Q: The target is an LTXXQ motif family protein from Rhizobiaceae, possibly just one domain of it: MMRSLLSPAAQLSRTEDARRQTQKQLQIIERQITRRMTAILPQIARRQSGYRRGKAPDGRTLLERYRANLAGITAERQPEVDALSRRLARQEAAIAALRDRLSLSEAYPHTNREG

The starting binder is an antibody Fv, numbered sequentially along each chain: VH: DVQLQESGPSLVKPSQTLSLTCSVTGDSITSGEWSWIRKFPGNRLEYMGYVYGGVITKYNPSLKSRISITRDTSKNQYYLDLNSVTTEDTATYYCANLSKNYWGQGTLVTVSA VL: DIVLTQSPATLSVTPGNSVSLSCRASQSVGNVLHWYQQKSHESPRLLIKYASTRLSGIPSRFRGRGRGTRFRLSINSVETEDFGMYFCQQPLYQPPTFGGGTKLEIK

Predicted starting complex, target first:
Amino acid sequence: MMRSLLSPAAQLSRTEDARRQTQKQLQIIERQITRRMTAILPQIARRQSGYRRGKAPDGRTLLERYRANLAGITAERQPEVDALSRRLARQEAAIAALRDRLSLSEAYPHTNREG
Amino acid sequence: DVQLQESGPSLVKPSQTLSLTCSVTGDSITSGEWSWIRKFPGNRLEYMGYVYGGVITKYNPSLKSRISITRDTSKNQYYLDLNSVTTEDTATYYCANLSKNYWGQGTLVTVSA
Amino acid sequence: DIVLTQSPATLSVTPGNSVSLSCRASQSVGNVLHWYQQKSHESPRLLIKYASTRLSGIPSRFRGRGRGTRFRLSINSVETEDFGMYFCQQPLYQPPTFGGGTKLEIK
């Protein structure tokens, strides 16, 4: 309903705000994944050490386990990320179209006759 | 089988933004660590940063205020933007996925007035 | 940042002789250190991963050893195709870092 009442400039501002919110949602997911990975690090190192009868895990094992967990955790969030990414793409296309329309309407505002 | 290819300008003026594209064929960029690495004229290599899963980025702290790495999964491409370049940014730029041992051919970018 | 210091900067060798290249890390990277070769006009080529594991297709004359902060790459009986740059690299800590390189050249 409200879209049909907005000027192109107001529509642009509203769409830019919506894009900013979509970007913020993606940033929140990134922070959530990072926090889960940080929380897992002690478990990856401790489980390997204690379970292998006093043997500390080597660096290769730690890195490979980290990468496997990151892939799994990221994959759990992939549908959410994909949906937000598609929304962001639509918002960017709408912003570009509105900027083009406003640029054309501003190119020839009127003609001065002094002279 | 898998190919990474850099594209973009070979000459950029100081203070401008260096923008490069990595086009990936034979594998999907939706997962994994997709990075940019550069080699300076003195053969020094610098890891610049990566994007992972479309949401995670990590940048070399020496570049943090100037670098952005993004992707477009519909084109299977990822990008480097390096702002406010100086002649010290003259280098051969590689796109790479080190964990899978993928490297692009490299593209020389010269920053000169 | 983890600094990888390679020495010597340049190694001149007659084909058939053996050489050893050094890489020292500013703090322990465990066994997580890789070796790359880069010839003129080519991209880096991974030779050795995790200090000592050769990749498929890499000749057995390339051998890596080391752990912690001290690593070496040995090339037994250097061949003419071996000349070029050699870099060590650590991916364990962010940011990943490369050594300054050793140039292997014909004597």

How does it sit?

A: Its heavy-chain CDR-H2 lies against the target's helices, with Tyr52 on Leu70 and Thr74, Val55 on Leu26, Glu30 and Val81, and Ile56 on Glu30 and Ile33. Light-chain Val32 touches the target's Gly59. Around the target's Arg60, light-chain Asn31 hydrogen-bonds to the backbone, Tyr50 makes contact, and Lys49 brings a like charge close. All structures and binding outcomes here are computed predictions, not measurements.

Q: Does heavy-chain S99V tend to improve or spoil binding?

A: It is predicted to improve it. Ser99 in CDR-H3 only grazes the target's Arg67, whereas valine rests against it, probably suiting the nonpolar stretch of the arginine side chain. This mutant becomes the running best.

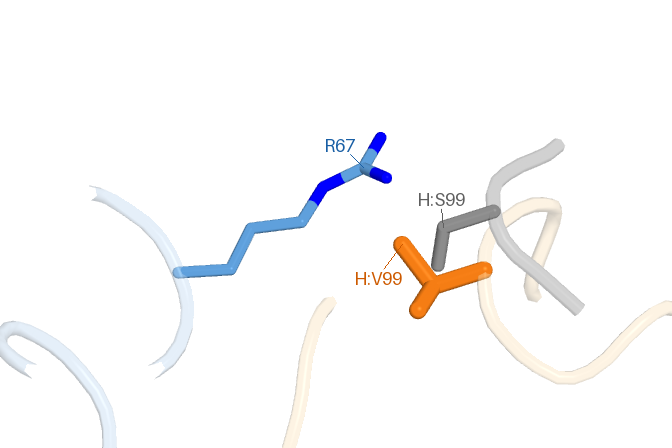
Heavy-chain S99V beside Arg67, with the old side chain gray, the new one orange and the target's residues blue. Dashes in these pictures mark polar contacts in a single prediction; the description keeps to bonds found in a majority of the models.

Q: Give me a call on light-chain G30L/N31D/T53D: keep, cut, or indifferent?

A: Indifferent; predicted binding is about flat, so none is carried forward. Leu30 reaches the target's Pro57 and Gly59, Asp53 forms a salt bridge with its Arg60, and light-chain Tyr50 gains a hydrogen bond to its Glu64. Asp31 bonds to the target's backbone but sits near the like-charged Asp58, which may offset those gains.

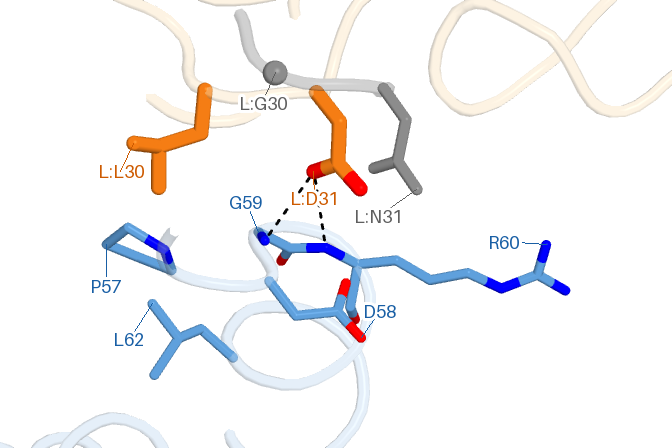
Light-chain N31D and G30L near the target's Pro57, Asp58, Gly59 and Arg60.

Q: Where does light-chain N31D alone stand relative to the running best?

A: About level in the predictions, and it is not kept. This CDR-L1 position loses its hydrogen bond to the target's Arg60 backbone, while light-chain Val32 gains contact with that arginine, perhaps compensating.

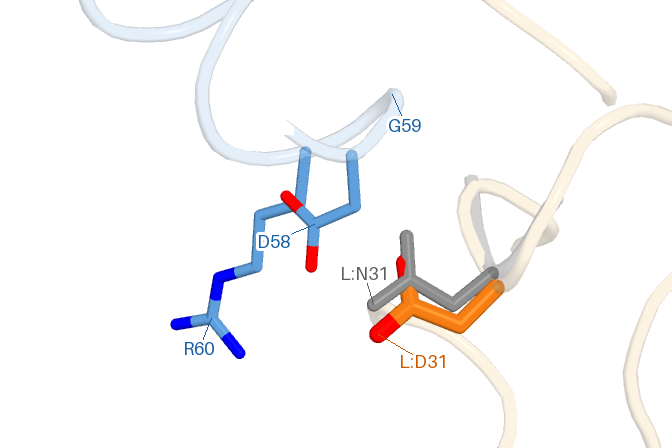
Light-chain N31D near the target's Asp58, Gly59 and Arg60.

Q: Does heavy-chain Y52F/T57V with light-chain Y50G help or hurt?

A: It is predicted to hurt badly. In the running best, heavy-chain Tyr52 hydrogen-bonds to the target's Ala71 backbone, the heavy-chain Thr57 backbone bonds to its Glu30, and light-chain Tyr50 lies against its Arg60. The mutant cannot be placed reliably, and no single change can be blamed.

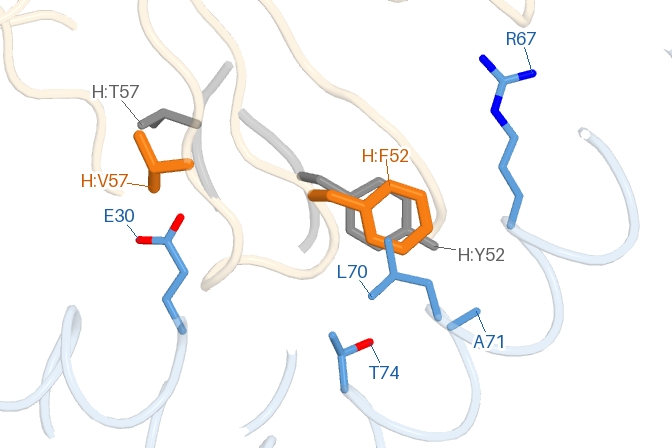
Heavy-chain Y52F/T57V with the target's Glu30, Leu70, Ala71 and Thr74.

Q: Keep or cut light-chain T53D on its own?

A: Indifferent; modelled binding hardly moves, and the running best stands. Threonine in CDR-L2 only brushes the target's Arg60, and aspartate makes a salt bridge with it. The cost of pulling charges out of water may cancel the attraction.

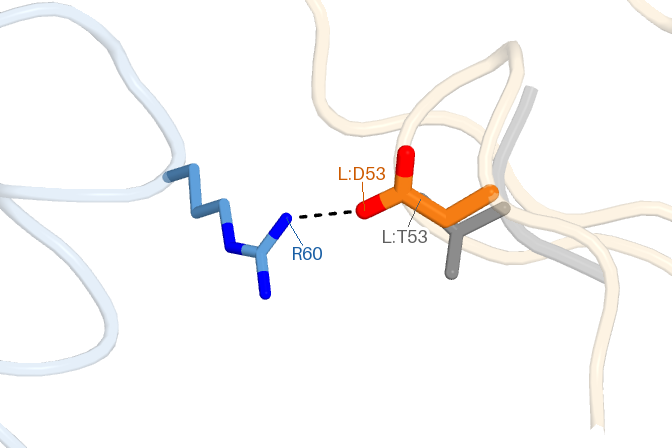
Light-chain T53D beside the target's Arg60.

Q: How does heavy-chain V55F with light-chain Y50K/L92V compare?

A: Far behind in predicted binding, with no trustworthy placement. Heavy-chain Val55 normally nestles among the target's Leu26, Ile29, Glu30 and Val81, and light-chain Leu92 touches its Gly59. Phenylalanine may crowd the first site, and lysine replacing Tyr50 may repel the target's Arg60, but neither is isolated.

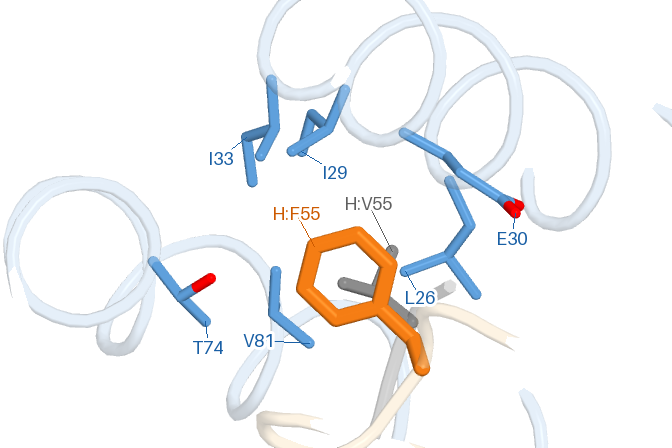
Heavy-chain V55F among the target's Leu26, Ile29, Glu30 and Val81.

Q: Does heavy-chain S31R with light-chain N31D/T53D improve or spoil binding?

A: It is predicted to improve it, and all three changes join the running best. Light-chain Asp53 pairs with the target's Arg60, and Asp31 keeps the backbone bond there despite the target's nearby Asp58. Light-chain Tyr50 gains the bond to the target's Glu64. Yet these contacts also appear in the level G30L/N31D/T53D mutant, and heavy-chain Arg31, like the serine before it, makes no lasting contact. The contacts leave the gain unexplained.

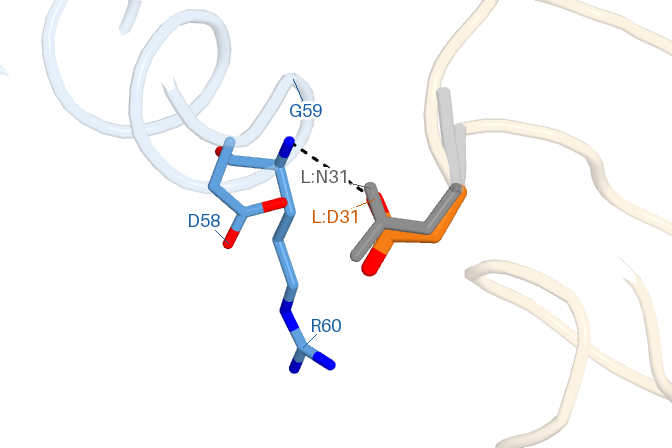
Light-chain N31D beside the target's Asp58, Gly59 and Arg60.

Q: What is the call on adding light-chain G30L now?

A: Indifferent; predicted binding is flat, so glycine stays. Leucine adds contact with the target's Gly59, as does light-chain Asp31, but covering more of this spot apparently earns little.

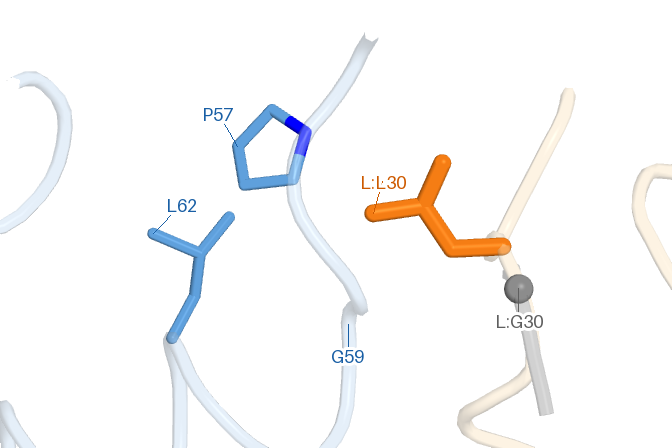
Light-chain G30L near the target's Pro57, Gly59 and Leu62.

Q: Where does heavy-chain G54R/V55R with light-chain L92H stand?

A: Far behind, by prediction, and without a dependable pose. Heavy-chain Gly54 lies just at the target's Val81 and Ser85, and Val55 fills a largely nonpolar patch. Bulky, charged arginines plausibly fit poorly there, though replacing light-chain Leu92 at the target's Gly59 could also matter.

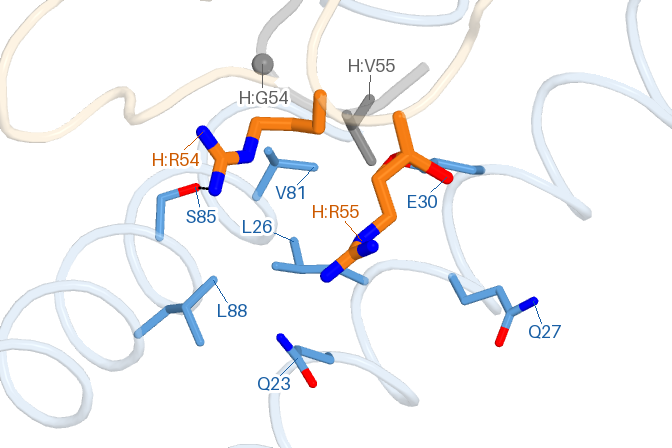
Heavy-chain G54R/V55R near the target's Leu26, Glu30, Val81 and Ser85.

Q: Does light-chain A51V help or hurt?

A: It seems to do neither in the predictions, and is left out. Neither side chain at this CDR-L2 position engages the target steadily.

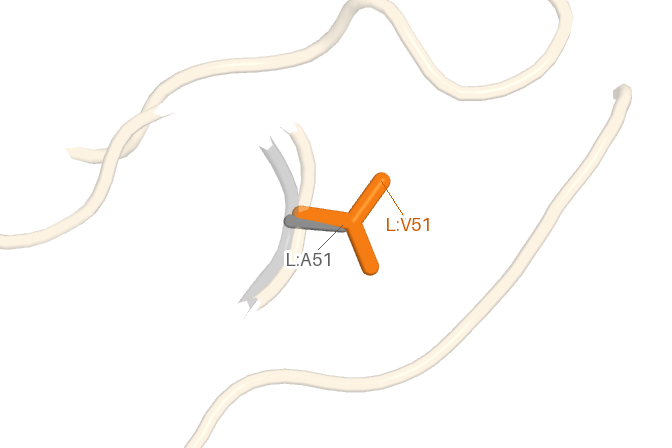
Light-chain A51V, with no target residue close enough to draw.

Q: Keep or cut heavy-chain Y52H/V55T with light-chain L92I?

A: Cut; predicted binding worsens sharply. His52 still meets the target's Leu70 and Thr74 but loses the Ala71 bond. Thr55, valine's polar lookalike, holds the target's Val81 but lets go of Leu26, Ile29 and Glu30. Ile92 preserves contact with the target's Gly59, so the heavy-chain changes are the likelier cause.

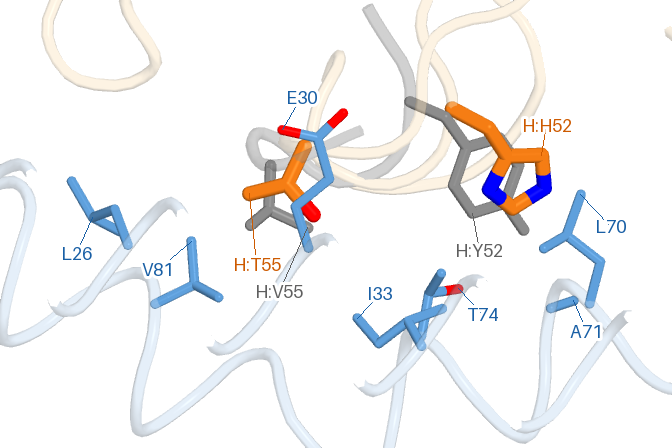
Heavy-chain Y52H/V55T with the target's Leu26, Leu70, Ala71, Thr74 and Val81.

Q: Where does heavy-chain Y52F alone stand?

A: Behind the running best in predicted binding. The ring still lies against the target's Leu70, Ala71 and Thr74, but the hydrogen bond to Ala71 is gone, and heavy-chain Val55 slips off the target's Leu26. The tyrosine hydroxyl probably helps seat the loop.

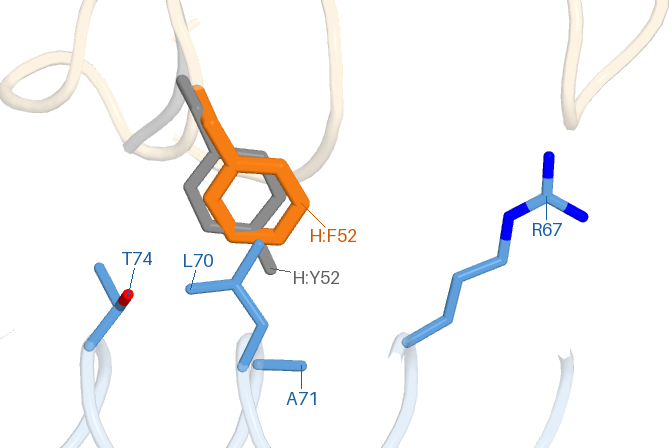
Heavy-chain Y52F against the target's Leu70, Ala71 and Thr74.

Q: Does heavy-chain I56L with light-chain Y93F/Q94F improve or spoil binding?

A: Neither, by prediction, so none is kept. Leucine covers the target's Glu30 and Ile33 as isoleucine does, and both CDR-L3 positions remain without steady contact. Heavy-chain Arg31 reaches the target's Gln78 and forms a salt bridge with its Asp82, to no evident benefit.

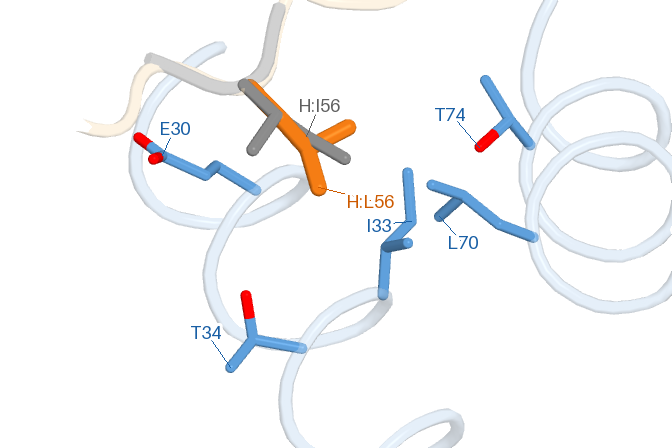
Heavy-chain I56L beside the target's Glu30 and Ile33.

Q: Your call on light-chain D31E?

A: Indifferent; expected binding is flat, and aspartate stays. The longer glutamate adds contact with the target's Arg60, but both the backbone bond and the like charge near the target's Asp58 remain.

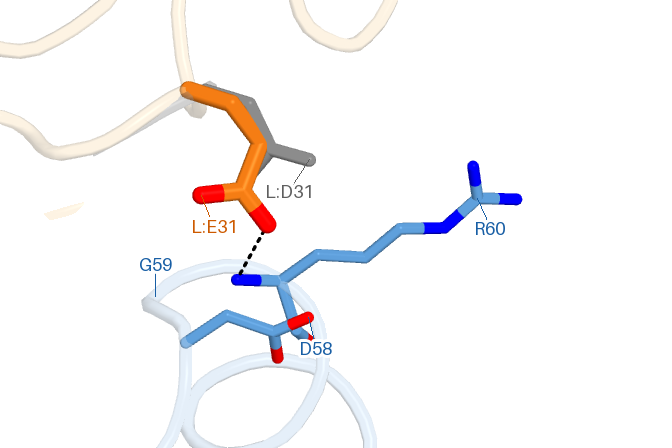
Light-chain D31E near the target's Asp58, Gly59 and Arg60.

Q: How does heavy-chain G53A compare?

A: About level in the predictions, so it is not adopted. Glycine's backbone bond to the target's Gln78 gives way to alanine's contact with its Thr74, apparently an even trade.

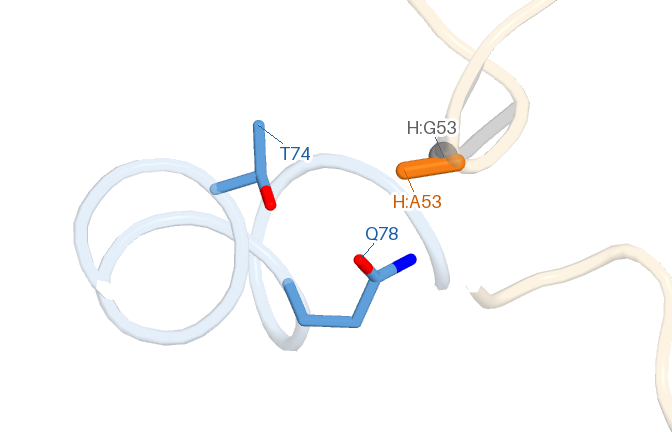
Heavy-chain G53A with the target's Thr74 and Gln78.

Q: Does heavy-chain Y52M help or hurt?

A: It is predicted to hurt greatly. Methionine reaches the target's Leu70 and Thr74, but the Ala71 bond disappears, as does heavy-chain Thr57's bond to the target's Glu30. New salt bridges, from heavy-chain Glu33 and Arg71 to the target's Arg67 and Asp82, do not rescue it. Losing the rigid ring as well as the hydroxyl may explain why it fares worse than phenylalanine.

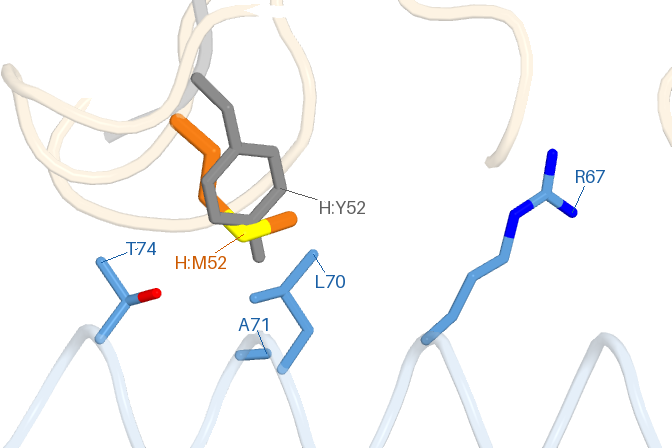
Heavy-chain Y52M near the target's Arg67, Leu70, Ala71 and Thr74.

Q: Keep or cut heavy-chain I56P?

A: Cut; predicted binding falls steeply. Proline touches the target's Glu30 but loses its Ile33, and heavy-chain Val55 and Thr57 both lose their hold on Glu30. Proline's constrained backbone probably distorts the loop.

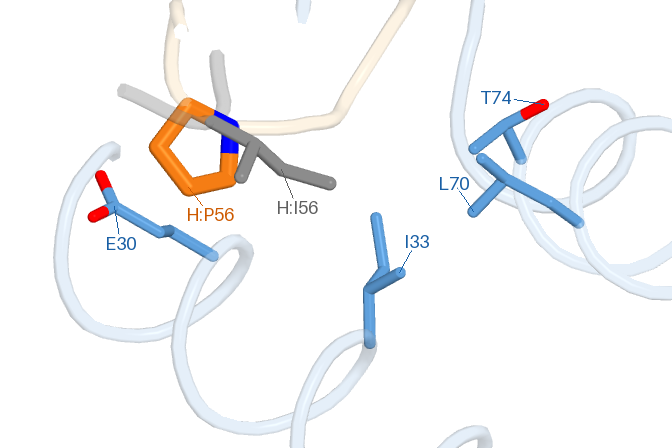
Heavy-chain I56P near the target's Glu30 and Ile33.

Q: Which design is best overall?

A: The one with heavy-chain S31R/S99V and light-chain N31D/T53D. It is predicted to bind far better than the start, with moderate confidence in the modelled interface.

Its sequence is: VH: DVQLQESGPSLVKPSQTLSLTCSVTGDSITRGEWSWIRKFPGNRLEYMGYVYGGVITKYNPSLKSRISITRDTSKNQYYLDLNSVTTEDTATYYCANLVKNYWGQGTLVTVSA VL: DIVLTQSPATLSVTPGNSVSLSCRASQSVGDVLHWYQQKSHESPRLLIKYASDRLSGIPSRFRGRGRGTRFRLSINSVETEDFGMYFCQQPLYQPPTFGGGTKLEIK

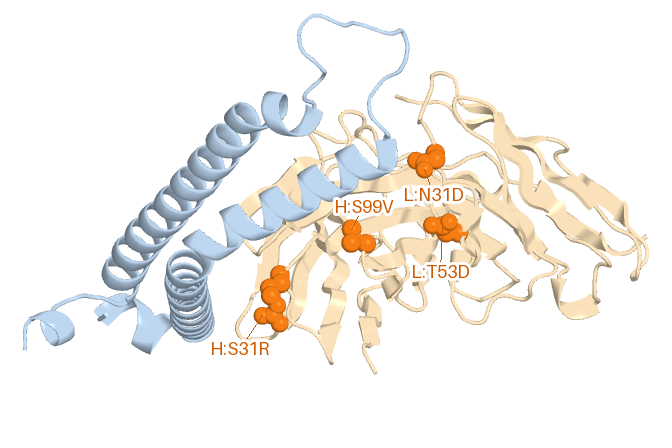
The final complex, with the target pale blue, the binder pale orange and side chains that differ from the start as orange spheres.

Q: What does this target want from a binder?

A: The predictions favor an intact heavy-chain CDR-H2. That means tyrosine at 52, for the target's Leu70, Thr74 and Ala71 backbone, and isoleucine or leucine at 56, for its Glu30 and Ile33. Compact, nonpolar valine appears to suit 55, although its replacements all come with other changes. Heavy-chain 99 favors valine over serine against the target's Arg67.

Around the target's Arg60, the favored design has light-chain Tyr50 and acidic side chains at 31 and 53, but the acids show a predicted gain only in combination with heavy-chain Arg31. Extra contacts in that region are not enough by themselves. The predictions argue against losing the ring or hydroxyl of heavy-chain Tyr52, against proline at 56 and, less certainly, against bulky or polar side chains at 55.